# Recognition of an archaeal helix-turn-helix protein by a nanobody

The target is an HTH iclR-type domain-containing protein from a Candidatus Aenigmatarchaeota archaeon. The sequence studied may represent a single domain.

Target sequence: MEKSKRPSFYKNTSENVLKIFDVLKKARDEDGSYLTVSEISRRSGLHRWTVSRTIDMYMSQFLDVVMPEELEHVGVKIKLVRLSDPGIKKDAVLRSIRIKI

Starting binder, a nanobody of 120 residues: QVQLQESGGGLVQPGGSLRLSCAASGSITANYIIGWYRQAPGKQREQVATIIGRDLTFYADSVKGRFTISRDNAKNTVYLQMNSLKPEDTAVYYCNAREPKGNKLENDSWGQGTQVTVSS

The site on the target takes in a loop around Tyr34, a strand from Leu63 to Val66, a helical stretch bearing Glu70 and Leu71, and a further strand bearing Ile78 and Leu80. The binder approaches it with three complementarity-determining loops, CDR1, CDR2 and CDR3. Numbering is sequential along each chain and follows no antibody scheme.

All structures and outcomes here are computed, not measured, and each effect rests on an assessment of a predicted interface. Every mutation is made in the binder, and each variant is compared with the baseline, the best design up to that point.

## Asparagine in place of Pro100

Pro100, in CDR3, rests against the target's Tyr34 and Val66. The binder with asparagine here should bind far less avidly than the baseline, so proline stays. The variant has no reliable bound arrangement, which leaves its contacts unknown. A polar amide is probably a poor partner for this aromatic and aliphatic patch.

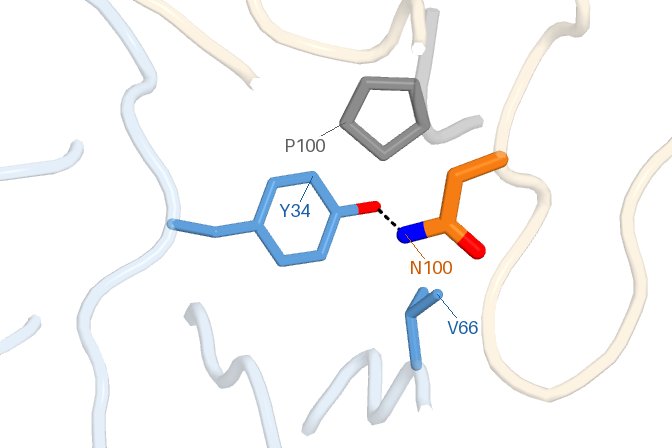
Asparagine (orange) in place of Pro100 (gray), with the target's Tyr34 and Val66 (blue). Each close-up shows one of several predicted models, with close polar atoms joined by dashes; the discussion ignores those that don't recur across predictions.

## Tyrosine in place of Leu56

Leu56, in CDR2, only grazes the target's Thr36. In simulations of the complex, the tyrosine variant is predicted to bind about as favorably as the baseline, and it is not adopted.

The ring lies against the target's Thr36 and Ile78, and the binder's Asn31 gains a hydrogen bond to the target backbone at Gly32. However, the binder's Asp55 now sits near the target's Glu39, and repulsion between them may offset the gains.

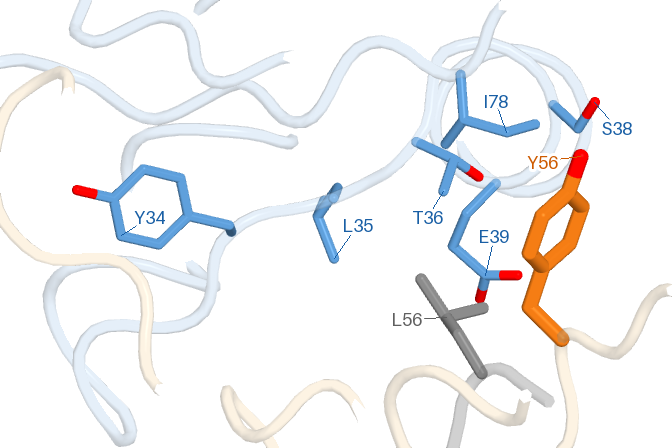
Tyrosine in place of Leu56, with target residues including Thr36, Glu39 and Ile78.

## Isoleucine in place of Asn31

Asn31, in CDR1, lies against the target's Tyr34. The isoleucine variant should bind about as well as the baseline, and asparagine stays. Isoleucine meets the target's Ser33 instead, while the binder's Arg54 comes near the like-charged Arg43 of the target. One contact seems to be traded for another without net benefit.

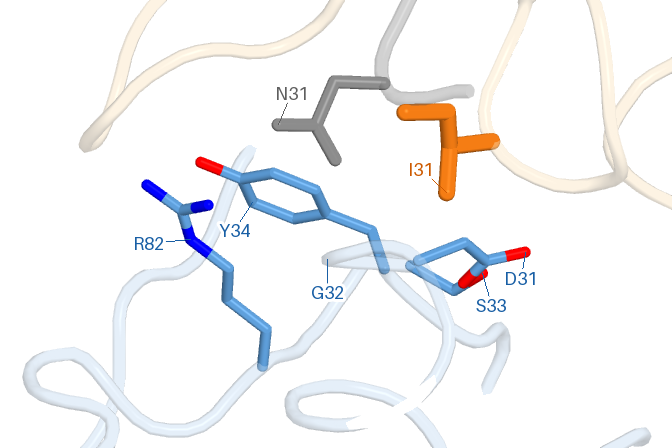
Isoleucine in place of Asn31, with target residues including Ser33 and Tyr34.

## Aspartate in place of Ala30

Ala30, also in CDR1, has no consistent contact with the target. Aspartate here leaves predicted affinity essentially unchanged and is not kept. It too finds no steady partner, so its charge presumably remains in solvent.

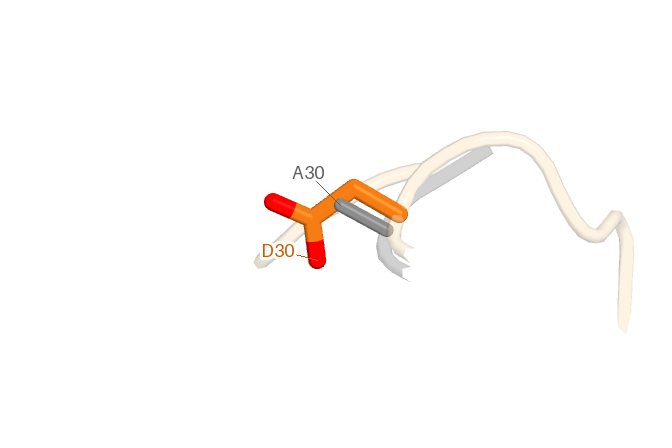
Aspartate in place of Ala30, with the old binder superposed on the new pose and no target residue near enough to draw.

## Leucine in place of Pro100

This mutation puts a flexible hydrocarbon where proline meets the target's Tyr34 and Val66. If the binder carries leucine here, it is predicted to bind more strongly, and the variant becomes the baseline.

Leucine keeps both contacts and reaches the target's Leu80, which the binder's Ile33 no longer touches. Asparagine has a similar shape and fares very differently, so the likely advantage is a nonpolar side chain that covers more of a hydrophobic patch.

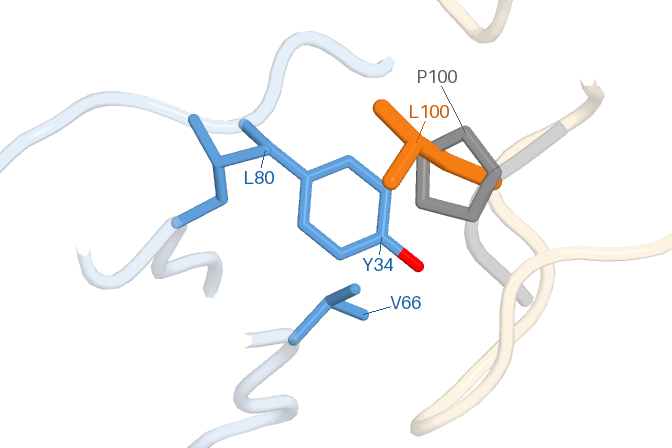
Leucine in place of Pro100, with the target's Tyr34, Val66 and Leu80.

## Aspartate in place of Gly102

Gly102, in CDR3, forms a hydrogen bond from its backbone to the target's Tyr34. Owing to the aspartate, the modelled complex weakens greatly, and glycine stays. No dependable pose emerges. The loop may need a conformation that glycine adopts easily, or there may be no room for a side chain.

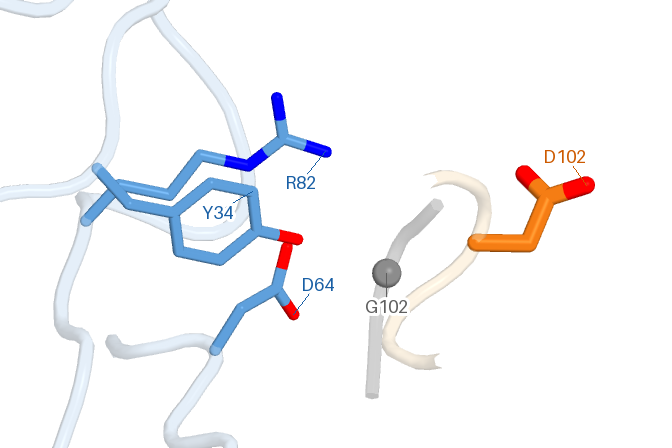
Aspartate in place of Gly102, with the target's Tyr34, Asp64 and Arg82.

## Lysine in place of Arg98

Arg98, in CDR3, forms a salt bridge with the target's Glu70. The binder with lysine should bind about as avidly as the baseline, which retains arginine. Lysine lies against Glu70 without a defined salt bridge. A long, positive side chain near that carboxylate may be sufficient.

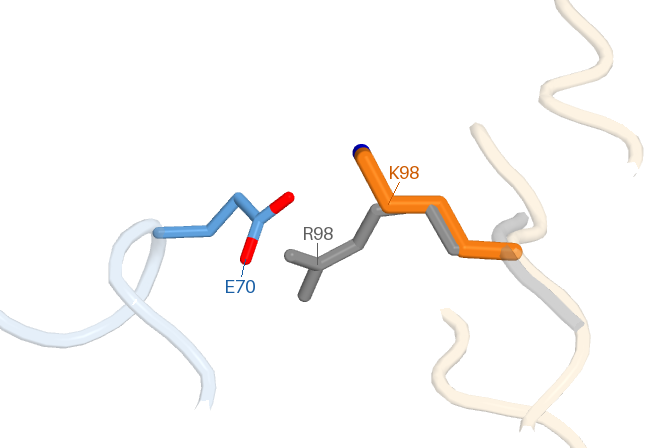
Lysine in place of Arg98, with the target's Glu70.

## Arginine in place of Gly102

Here a long, positive side chain is added where the binder's backbone bonds to the target's Tyr34. In simulations, the arginine variant is computed to bind far less favorably than the baseline, and it is set aside.

The hydrogen bond is gone, and arginine merely brushes the target's Tyr34, Asp64, Val66 and Ser84. Since either charge is costly here, bulk or backbone geometry is a likelier cause than electrostatics.

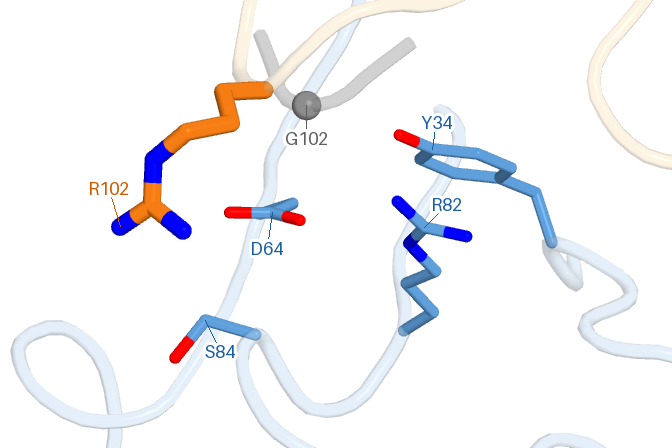
Arginine in place of Gly102, with the target's Tyr34, Asp64, Arg82 and Ser84.

## Leucine in place of Tyr59

Tyr59, in CDR2, makes no lasting contact with the target. The leucine variant should bind about as well as the baseline, and tyrosine stays. Leucine is equally unengaged, which suggests that this side chain contributes little to recognition.

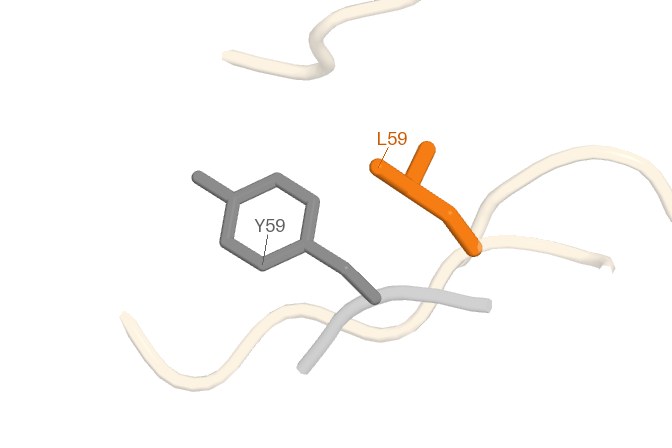
Leucine in place of Tyr59, with no target residue near enough to draw.

## Asparagine in place of Gly102

This mutation brings a neutral amide to the position whose backbone bonds to the target's Tyr34. It lowers predicted affinity sharply, so glycine remains.

The variant cannot be placed on the target with confidence. Asparagine often tolerates backbone angles typical of glycine, yet it does not substitute here. With acidic, basic and neutral replacements all disfavored, the absence of a side chain appears to be what matters.

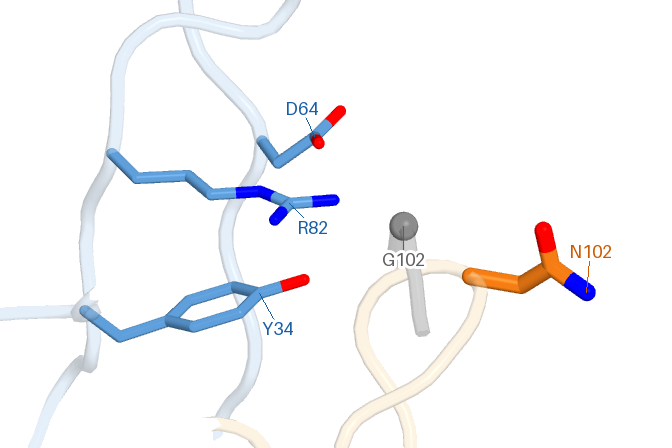
Asparagine in place of Gly102, superposed on the baseline pose, with the target's Tyr34, Asp64 and Arg82.

## Threonine in place of Asn103

Asn103, in CDR3, forms a hydrogen bond to the target backbone at Val65. If the binder carries threonine here, it is expected to bind less strongly, and asparagine stays. Threonine only skims the target's Asp64, Val65 and Val66. Its shorter, branched side chain probably cannot bring a polar group within bonding distance of the strand.

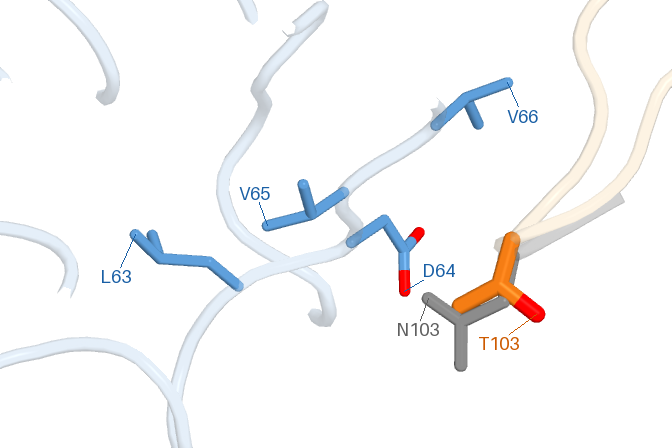
Threonine in place of Asn103, with the target's Leu63 to Val66.

## Valine in place of Ala30

In the current baseline, which carries Leu100, Ala30 rests against the target's Asp31. Owing to the valine, the modelled complex strengthens, and the mutation joins Leu100 in a new baseline.

Valine touches both Asp31 and Ser33 of the target, and the binder's Asn31 gains a hydrogen bond to the target backbone at Gly32. The added bulk seems to seat CDR1 more snugly on this loop.

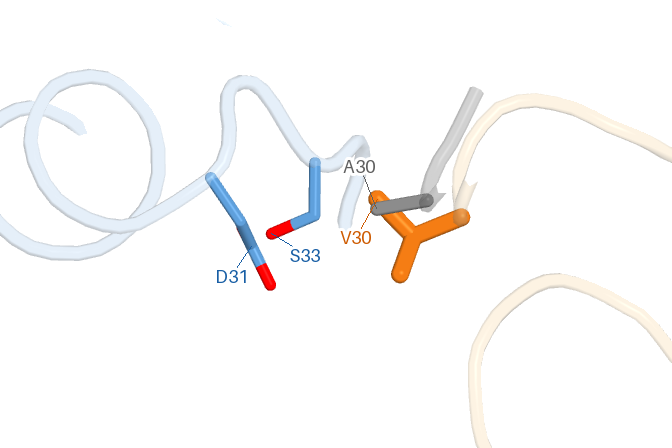
Valine in place of Ala30, with the target's Asp31 and Ser33.

## Arginine in place of Lys101

Lys101, in CDR3, makes glancing contact with the target's Tyr34. The binder with arginine should bind about as avidly as the baseline, so lysine stays. Arginine preserves both the charge and the marginal contact, apparently changing little that the target encounters.

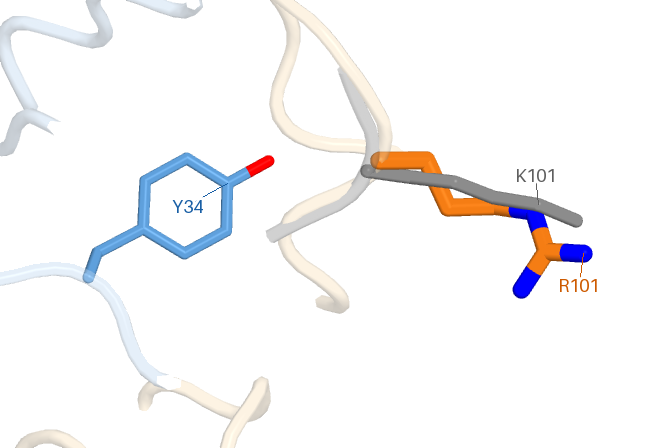
Arginine in place of Lys101, with the target's Tyr34.

## Serine in place of Val30

Val30 sits against the target's Asp31 and Ser33. In simulations, the serine variant is predicted to bind less favorably than the baseline, and valine is retained. Serine forms a hydrogen bond to Ser33 but gives up valine's packing. A hydroxyl can bond just as readily with water, so the new bond probably does not repay the loss.

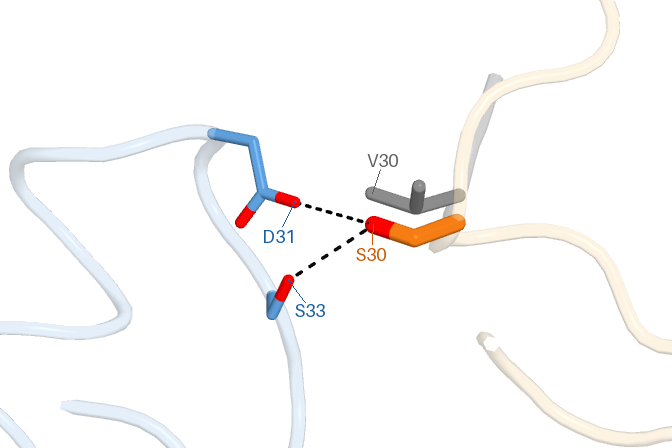
Serine in place of Val30, with the target's Asp31 and Ser33.

## Lysine in place of Arg98, alongside Val30

In this baseline, Arg98 both lies against the target's Glu70 and forms a salt bridge with it. The lysine variant should bind about as well as the baseline, and arginine again stays. Lysine keeps the packing without the bridge, supporting the inference that the exact geometry of the ion pair is dispensable.

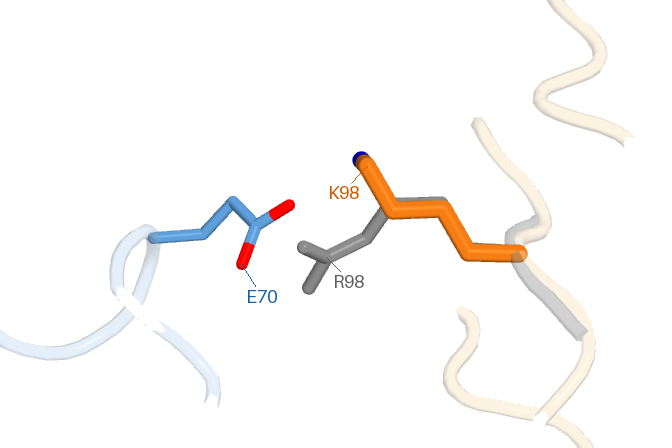
Lysine in place of Arg98, with the target's Glu70.

## Glycine in place of Phe58

Phe58, in CDR2, lays its ring on the target's Leu71, Val76 and Ile78. Glycine here raises predicted affinity, and the variant becomes the baseline.

Glycine itself only grazes the target's Val74 and Val76. Elsewhere, the binder's Ile33 and Ile52 both gain contact with the target's Leu71, and the binder's Thr50 meets Val74, although the binder's Leu105 parts from the target's Pro68. The ring may have acted as a spacer, holding its neighbors away from the helix. A side chain with good contacts of its own can still hinder the overall fit.

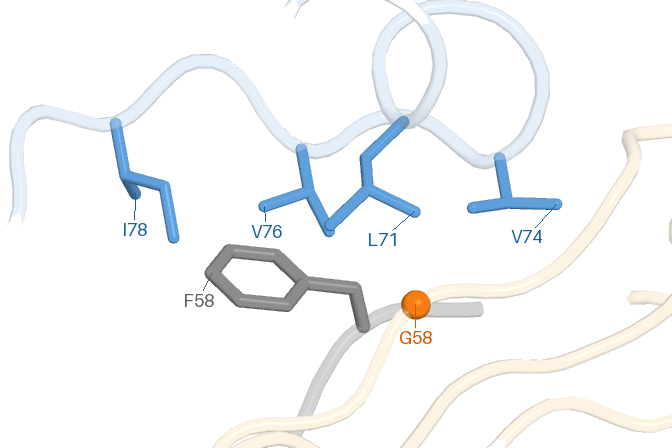
Glycine in place of Phe58, with the target's Leu71, Val74, Val76 and Ile78.

## Alanine in place of Arg98

Arg98 still rests against the target's Glu70 and pairs with its charge. If the binder carries alanine here, it is predicted to bind less strongly, so arginine stays.

Alanine has no steady partner, and the binder's Leu105 loses contact with the target's Val66. Given that lysine is tolerated, the position seems to need length, positive charge or both.

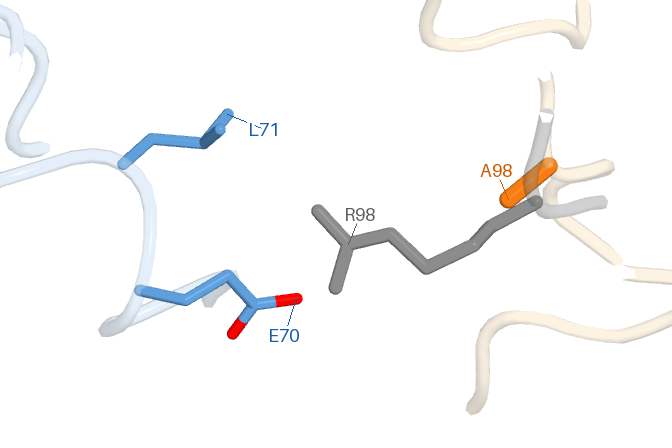
Alanine in place of Arg98, with the target's Glu70 and Leu71.

## The design with Val30, Gly58 and Leu100

The best design carries valine in place of Ala30, glycine in place of Phe58 and leucine in place of Pro100. It is predicted to bind far more strongly than the starting nanobody, and its interface is modelled with confidence.

Final sequence: QVQLQESGGGLVQPGGSLRLSCAASGSITVNYIIGWYRQAPGKQREQVATIIGRDLTGYADSVKGRFTISRDNAKNTVYLQMNSLKPEDTAVYYCNARELKGNKLENDSWGQGTQVTVSS

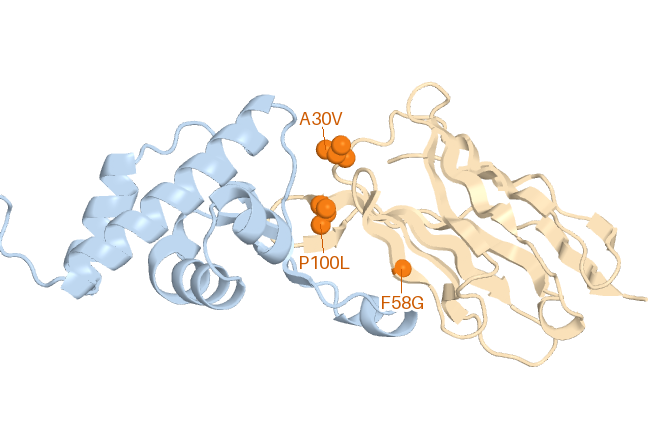
The final complex, with the target in pale blue, the binder in pale orange and the side chains that differ from the start as orange spheres.

## What the target asks of a binder

In CDR3, the predictions favor leucine at position 100 to cover the target's Tyr34, Val66 and Leu80. They also favor Gly102 and Asn103, which form hydrogen bonds to the target's Tyr34 and Val65 respectively, and arginine or lysine at position 98 opposite the target's Glu70.

In CDR1, they favor a compact nonpolar residue, valine, at position 30 against the target loop around Ser33. In CDR2, glycine is preferred to phenylalanine at position 58, apparently letting the binder's Ile33, Thr50 and Ile52 settle on the target surface around Leu71 and Val74. The final model also joins the backbones of the binder's Tyr59 and the target's Val74 by a hydrogen bond, and the binder's Arg54 to the target's Asp31 by a salt bridge, though no variant isolates either interaction.

The replacements tried at binder positions 31, 56, 59 and 101 make little difference. The predictions disfavor serine at 30, alanine at 98 and threonine at 103, and they weigh most heavily against a polar amide at 100 and every side chain tried at 102.